Interviewer: How does a nanobody grip a site that mixes greasy and charged helix side chains with glycine-rich strands, which offer little but backbone? That is the problem posed by this YCII-related domain-containing protein from Actinomycetota.

The target is: MAQYLLSVWHDEDYSNAFETTPPEVIERLHAQVGALNADMEKKGAWVFGGGLVPASSATVVRPGTDGDVSITDGPYAEAKEMMGGFWVIEAPDLDSALEWTRRAALACEGAVELRPFQDG

The starting nanobody is: QVQLVESGGGLVQPGGSLRLSCAASGSISSLFLIGWYRQAPGEQRESVASMVMGETIYYADSVKGRFTISRDNAKNTVALQMNSLKPEDTAVYYCHALTMFTRDSGSYWGQGTQVTVSS

A model of the two together, with the target as the first chain:
Amino acid sequence: MAQYLLSVWHDEDYSNAFETTPPEVIERLHAQVGALNADMEKKGAWVFGGGLVPASSATVVRPGTDGDVSITDGPYAEAKEMMGGFWVIEAPDLDSALEWTRRAALACEGAVELRPFQDG
Amino acid sequence: QVQLVESGGGLVQPGGSLRLSCAASGSISSLFLIGWYRQAPGEQRESVASMVMGETIYYADSVKGRFTISRDNAKNTVALQMNSLKPEDTAVYYCHALTMFTRDSGSYWGQGTQVTVSS
């Protein structure tokens, strides 16, 4: 069994889409993701997951000199895309992880990145 | 599990104001959406205002400019400030929450609080 990160990424348009998205669309997405999460749990694939607050709430801490640090509000980079949520799953092989990822992309109605963890 | 408790409903004259409060407790760190729905007798429940991921705010067209949703981070409460109330705003108001990206993803409702706007 290996572990994989499934991450949901949003561009600037996606971040604004929630402000214009009707509640019934949000409830549909929630139901679809909830059903996926329940199936991951039932089949022993669920390890951990979470939703992230918008990147405007992020803080970057960088090392300075003599043990000092600098602290900057906002996201790490000027990226056009930000991670909004993620799953950590356990699967026997990449093909199994890709099937979970296909279902995650359909459930979120958006792009999901699959990334294997390094061996522990 | 998330538990939601509403307060602040009551009887008010047209043009008046009320402030509703929803206290959330339990497994609230995974809240994706929290907001307010209302249901008048004989009608379908409708979304009034909501916060998504802590920043996005939705308002129904019928309440824009009059209602304001806000969050008190210290007490894990969400408030609905209702100004310039009209008889059409008479309904039971429900607090609603969705959790996502958790083992216990769910949809949660409060018991509701009555708001009556009448002369």

Designer: Every structure and outcome here is computed, with nothing measured in a lab. Numbering runs sequentially along each chain, not by an antibody scheme. Each step is compared with the current lead, initially the starting nanobody.

Interviewer: Does F101H, in CDR3, make the binder hold the target more tightly?

Designer: No, it is predicted to bind less tightly. F101 lies against the target's V8, G50, G51, G85 and W87, while the histidine variant cannot be placed reliably. Glycines leave flat backbone exposed, which probably suits a nonpolar ring better than a polar one.

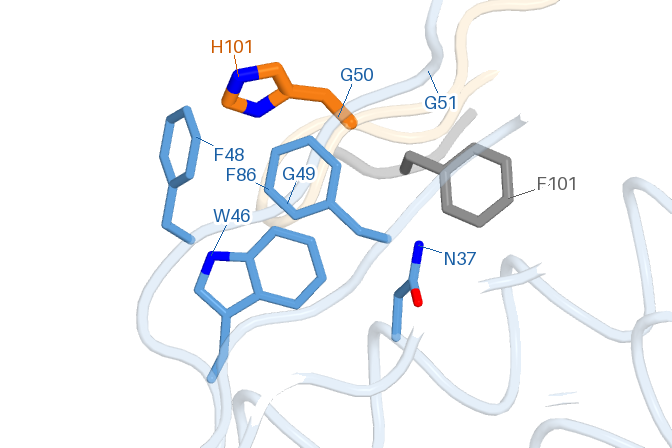
F101H overlaid on the earlier pose, with the old side chain gray, the new orange, and target residues including G50 and G51 blue. The close-ups each come from a single predicted structure, whose polar contacts are dashed; the text follows the consensus of the predictions, so the two can differ.

Interviewer: Is F32H, in CDR1, bad news for binding?

Designer: No, the prediction is neutral. F32 rests on the target's F18 and I26, whereas histidine only grazes I26. The binder's V52 picks up that isoleucine, perhaps compensating. F32 stays.

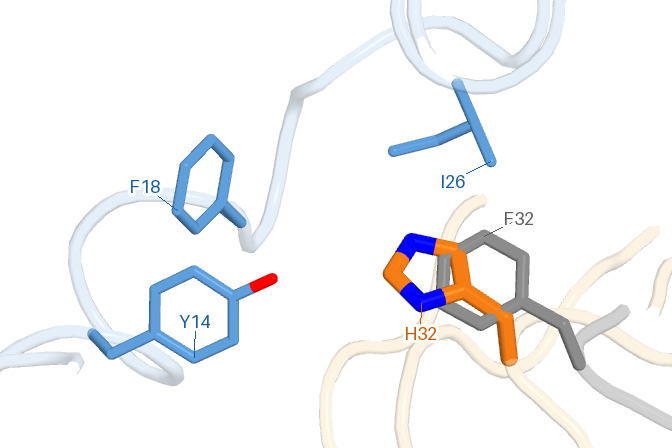
F32H beside target Y14, F18 and I26.

Interviewer: With Y58G in CDR2 as the only difference, would binding remain the same?

Designer: No, it is expected to decrease. Y58 covers the target's P23, and with glycine the binding arrangement becomes uncertain. Aromatic rings stack well on proline, so losing that surface may be the cost.

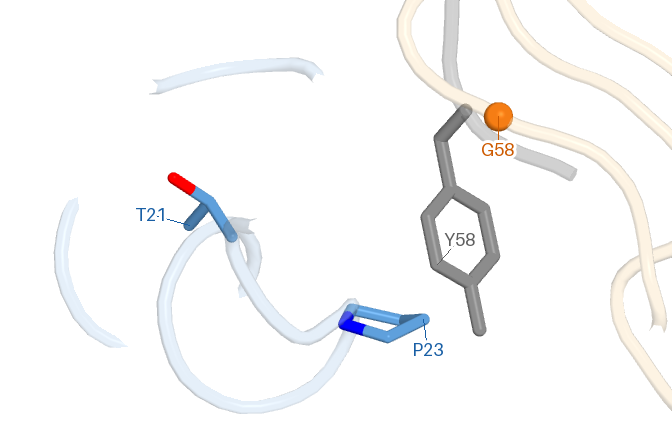
Y58G near target T21 and P23.

Interviewer: How would L33F, in CDR1, change engagement with the target?

Designer: It greatly strengthens predicted engagement and joins the current lead. Both side chains touch the target's I26, but the broader ring may fit it better. Elsewhere, binder M53 and E55 reach target Y14 and S15, although binder Y37 loses its hydrogen bond to target E27.

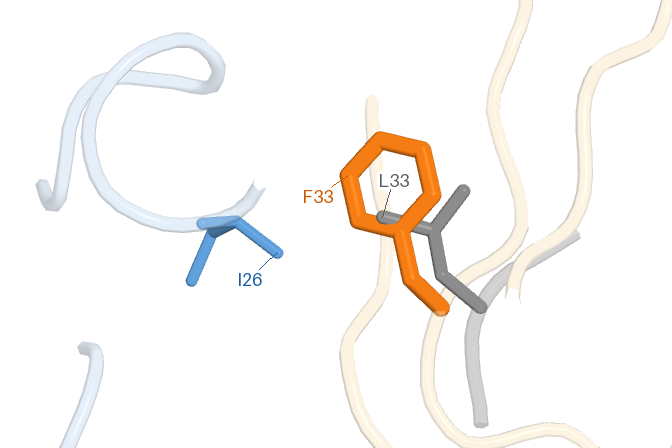
L33F beside target I26.

Interviewer: Is S107R, in CDR3, an upgrade?

Designer: Yes, a predicted upgrade, and it is carried forward. Serine hardly reaches the target's H30. Arginine lies against that histidine, hydrogen-bonds to it and forms a salt bridge with target E27. A long, positive side chain seems to suit this acidic spot.

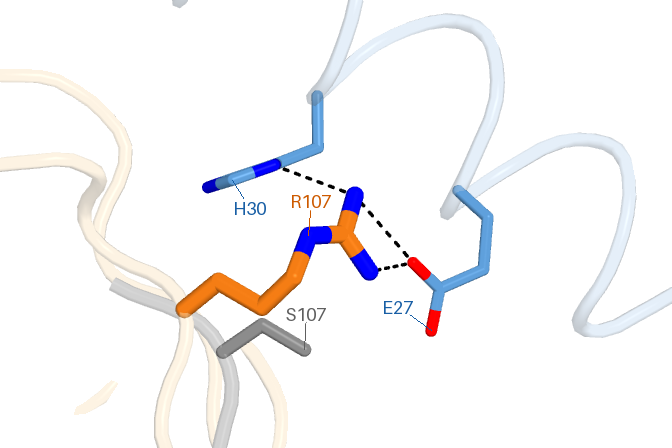
S107R with target E27 and H30.

Interviewer: Does the R103I variant, in CDR3, bind more tightly?

Designer: No, about as tightly in the prediction. Isoleucine gives up a salt bridge to target E41 and a hydrogen bond to the target's V47 backbone, but still leans on E41 and W46. The charge looks dispensable, though the edit is not adopted.

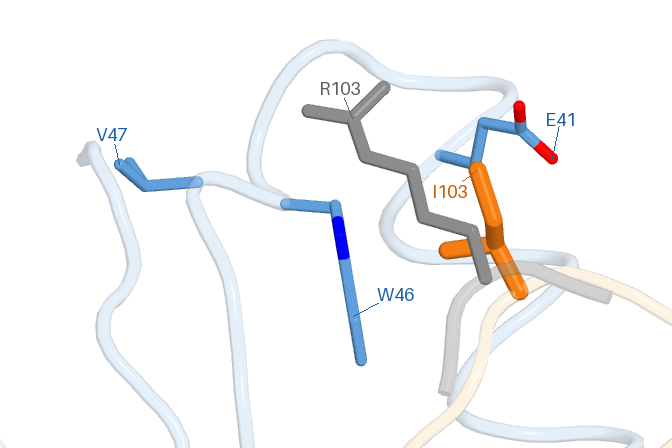
R103I with target E41, W46 and V47.

Interviewer: Is T56S, in CDR2, bad news?

Designer: No, predicted binding holds level. Threonine has no lasting contact, while serine hydrogen-bonds to the target's S15 backbone and touches F18. Binder I57 leaves that phenylalanine, possibly cancelling the gain. The current lead stands.

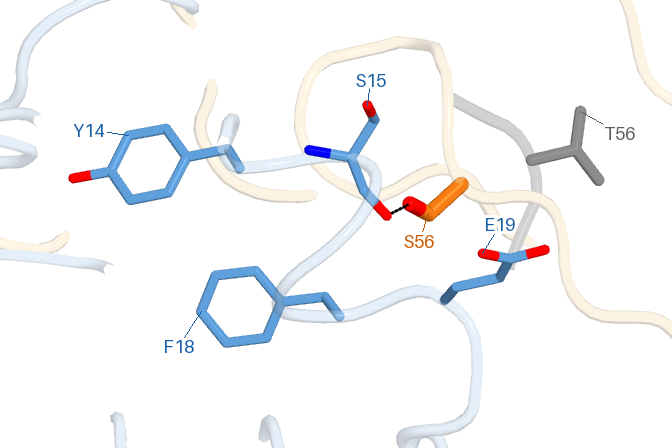
T56S near target S15 and F18.

Interviewer: If V52W in CDR2 were the only change, would binding stay the same?

Designer: No, computed binding falls. Tryptophan keeps valine's contact with target F18 and adds Y14, but binder F32 and M53 lose their respective holds on those rings. The extra bulk may displace its neighbours.

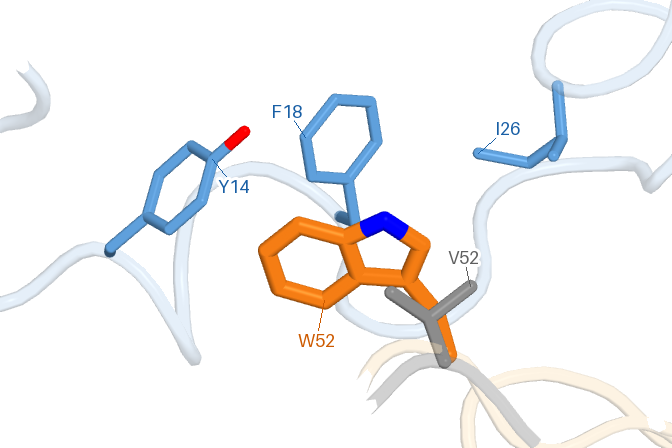
V52W among target Y14, F18 and I26.

Interviewer: How would M53W in CDR2, with F101I and R103L, change engagement?

Designer: Predicted engagement weakens sharply. W53 trades target Y14 for L52, and L103 lacks arginine's salt bridge. I101 swaps the ring's broad strand packing for target H30 and V33, plus a backbone hydrogen bond to G51. That shift is a plausible cause, but no edit is isolated.

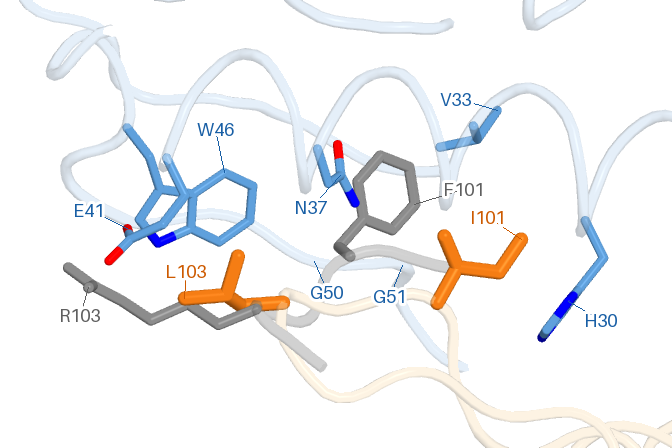
F101I and R103L with target H30, V33, E41, W46 and G51.

Interviewer: Is T102V, in CDR3, an upgrade?

Designer: No, a predicted downgrade. Threonine only brushes target N37 and W46, and valine gains a backbone hydrogen bond to N37. However, other binder residues lose target V8, Y14 and S15. The local contacts don't explain the decline.

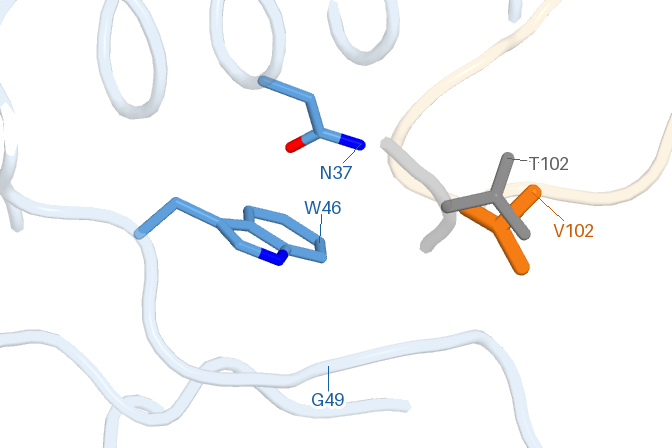
T102V near target N37, W46 and G49.

Interviewer: Do F32V, T102W and R107Y together tighten binding?

Designer: No, predicted binding is far weaker, with no dependable placement. The edits remove a ring from target Y14 and F18, add bulk near W46 and take away the charge facing E27. Any of these could contribute.

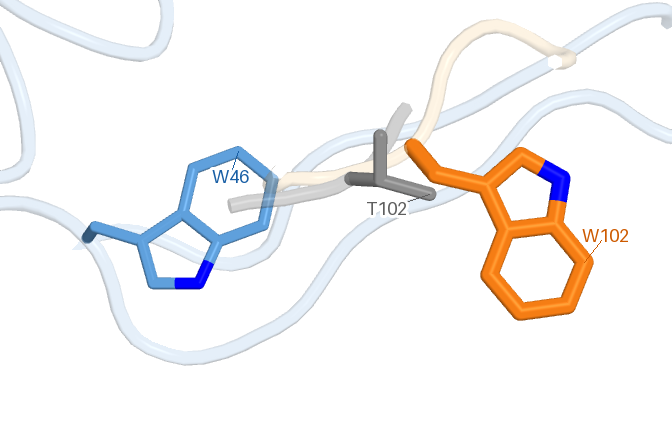
T102W beside target W46.

Interviewer: Are S29G, I57V and S105I, one in each CDR, bad news?

Designer: Yes, modelled binding suffers badly. Binder position 29 still skims target V53. V57 keeps target F18 and adds a backbone hydrogen bond with T20, while I105 replaces a backbone hydrogen bond to target H30 with packing against H30 and G34. Losses elsewhere may matter, as binder F32 and F101 let go of target F18 and F86.

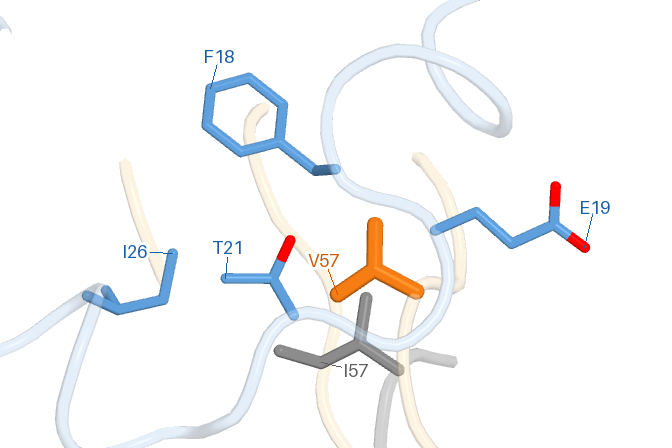
I57V near target F18, E19 and T21.

Interviewer: With F101D alone, would binding remain the same?

Designer: No, it is predicted to drop steeply. Phenylalanine spans the target's glycine-rich strands, whereas aspartate finds no stable partner. Burying a carboxylate means stripping away its water, and this surface probably offers little in return.

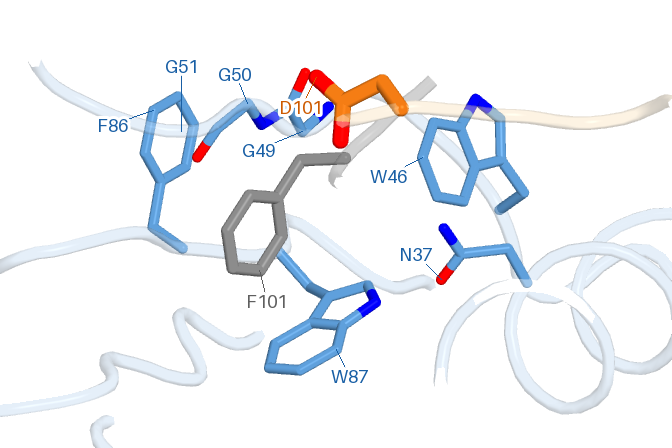
F101D with target G49, G50, G51, F86 and W87.

Interviewer: What would Y58E, F101L and R103L do to engagement?

Designer: They weaken it greatly in the prediction, leaving the complex poorly defined. The rings that covered target P23 and the strands disappear along with the charge paired with E41, so the blame cannot be divided.

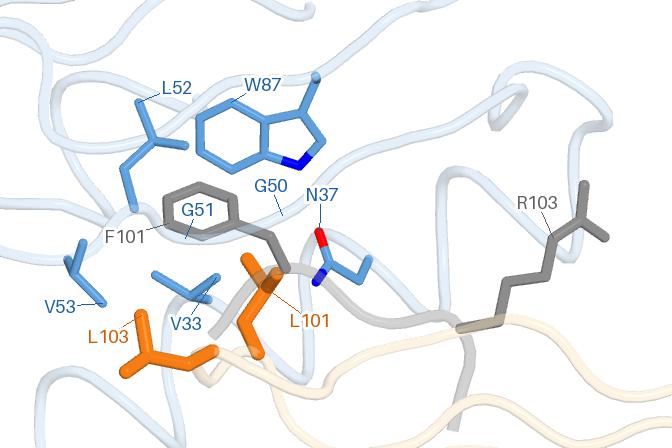
F101L and R103L near target V33, N37, G50, G51 and W87.

Interviewer: Is Y58M with H96F and R103Y an upgrade?

Designer: No, a large predicted downgrade, and the new contacts are too uncertain to read. In the current lead, Y58 covers target P23, H96 in CDR3 hydrogen-bonds to target E27, and R103 pairs with target E41. Losing a ring and polar partners together may be too much.

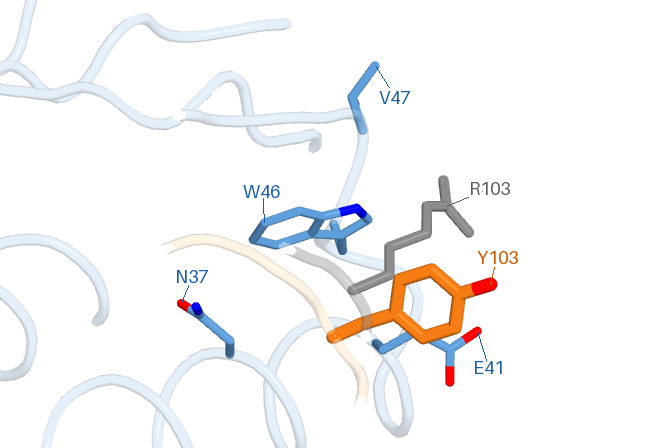
R103Y near target N37, E41 and W46.

Interviewer: Does R107K bind more tightly?

Designer: No, predicted binding is about equal, so arginine stays. Lysine makes only glancing contact with target E27 and H30. Positive charge nearby may therefore be enough, without arginine's close salt bridge.

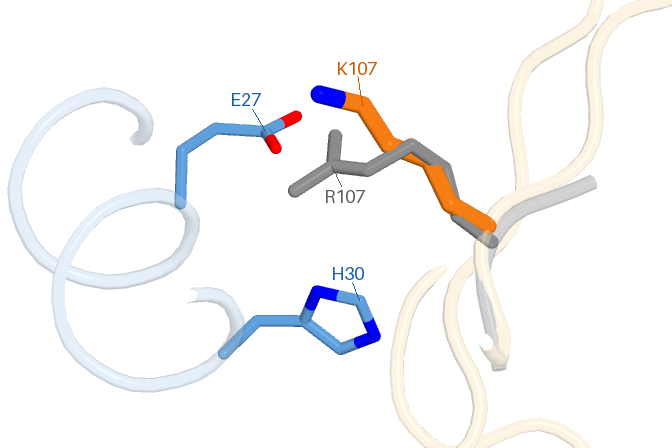
R107K with target E27 and H30.

Interviewer: Are S29G, F101M and R103A bad news?

Designer: Yes, binding is expected to suffer. G29 loses a faint touch on target V53, M101 moves from the strands to target H30 and V33, and A103 stays against target E41 and W46 without a salt bridge. Binder M53 and E55 also lose contacts, so several causes are possible.

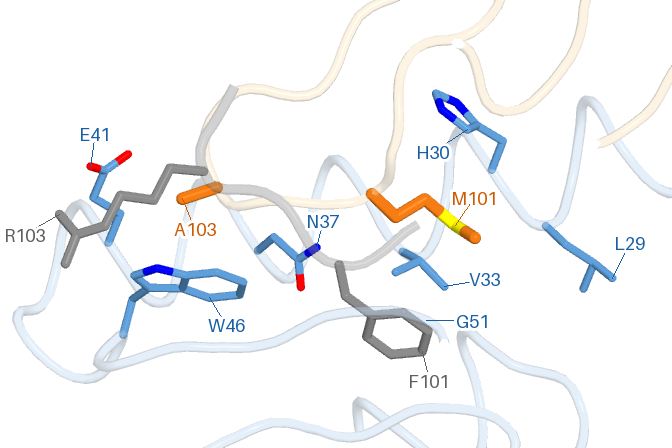
F101M and R103A with target H30, V33, E41 and W46.

Interviewer: With T56S, T99E and R103I, would binding remain the same?

Designer: No, it is predicted to increase, and all three are kept. Binder S56 again engages target S15 and F18, and I103 rests on target E41 and W46. E99, in CDR3, retains threonine's backbone hydrogen bond to target H30, while its neighbour M100 gains target L29. T56S and R103I are each neutral alone, which suggests T99E or the combination, but T99E is never tried by itself.

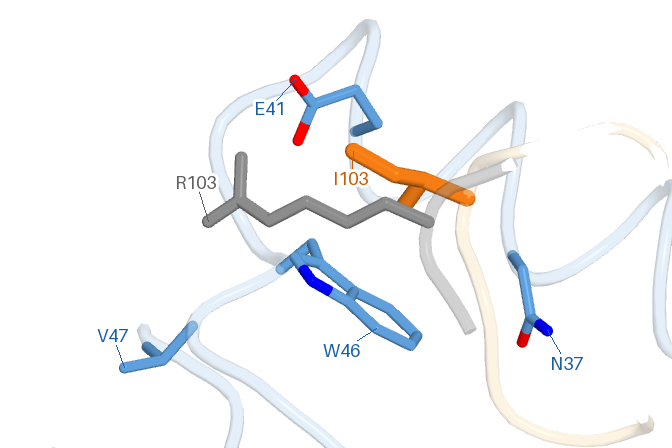
R103I with target N37, E41, W46 and V47.

Interviewer: How would F33I in CDR1, with L98P and F101V in CDR3, change engagement?

Designer: Predicted engagement is much weaker, with no trustworthy placement, so the current lead stays. In that design, F33 rests on target I26, L98 on target H30 and F101 on the strands. Smaller side chains may leave gaps, and proline may distort the loop, but this step cannot separate those effects.

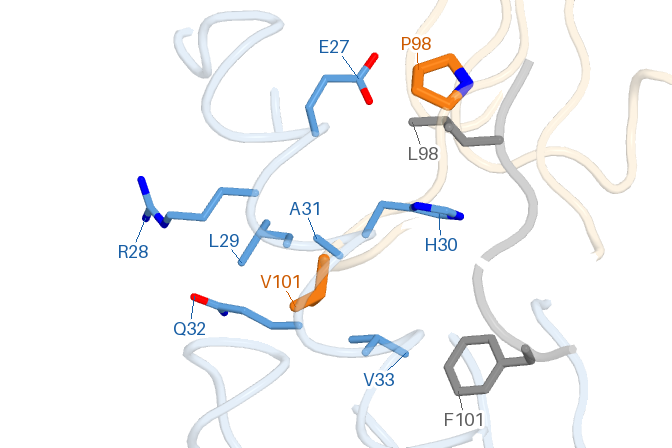
F101V and L98P overlaid on the earlier pose, near target E27, L29, H30 and V33.

Interviewer: Which design comes out best overall?

Designer: The one carrying L33F, T56S, T99E, R103I and S107R, predicted to bind far better than the start, with a confidently modelled interface.

Its sequence is: QVQLVESGGGLVQPGGSLRLSCAASGSISSLFFIGWYRQAPGEQRESVASMVMGESIYYADSVKGRFTISRDNAKNTVALQMNSLKPEDTAVYYCHALEMFTIDSGRYWGQGTQVTVSS

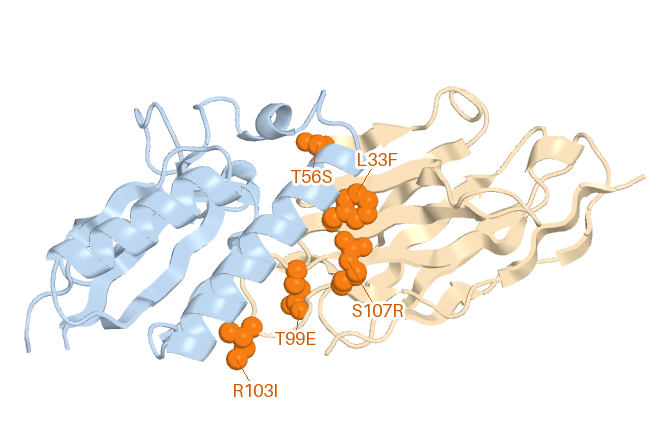
The final complex, with the target pale blue, the binder pale orange and the changed side chains as orange spheres.

Interviewer: So what does this target want from a binder?

Designer: The predictions favor well-placed aromatic rings: binder F101 across the glycine-rich strands, F33 on target I26 and Y58 on target P23. They also favor arginine or lysine at binder position 107, near target E27, within a CDR3 whose backbone hydrogen-bonds to target H30 and N37.

On the binder, position 32 tolerates histidine and 103 can do without charge, while S56, E99 and I103 are favored as a set. The predictions argue against histidine or aspartate at 101, and every combination with an aliphatic residue or methionine there also loses ground. They likewise disfavor glycine at 58, tryptophan at 52 and valine at 102. Those last two each add a contact while others slip away, so an edit is best judged across the whole interface.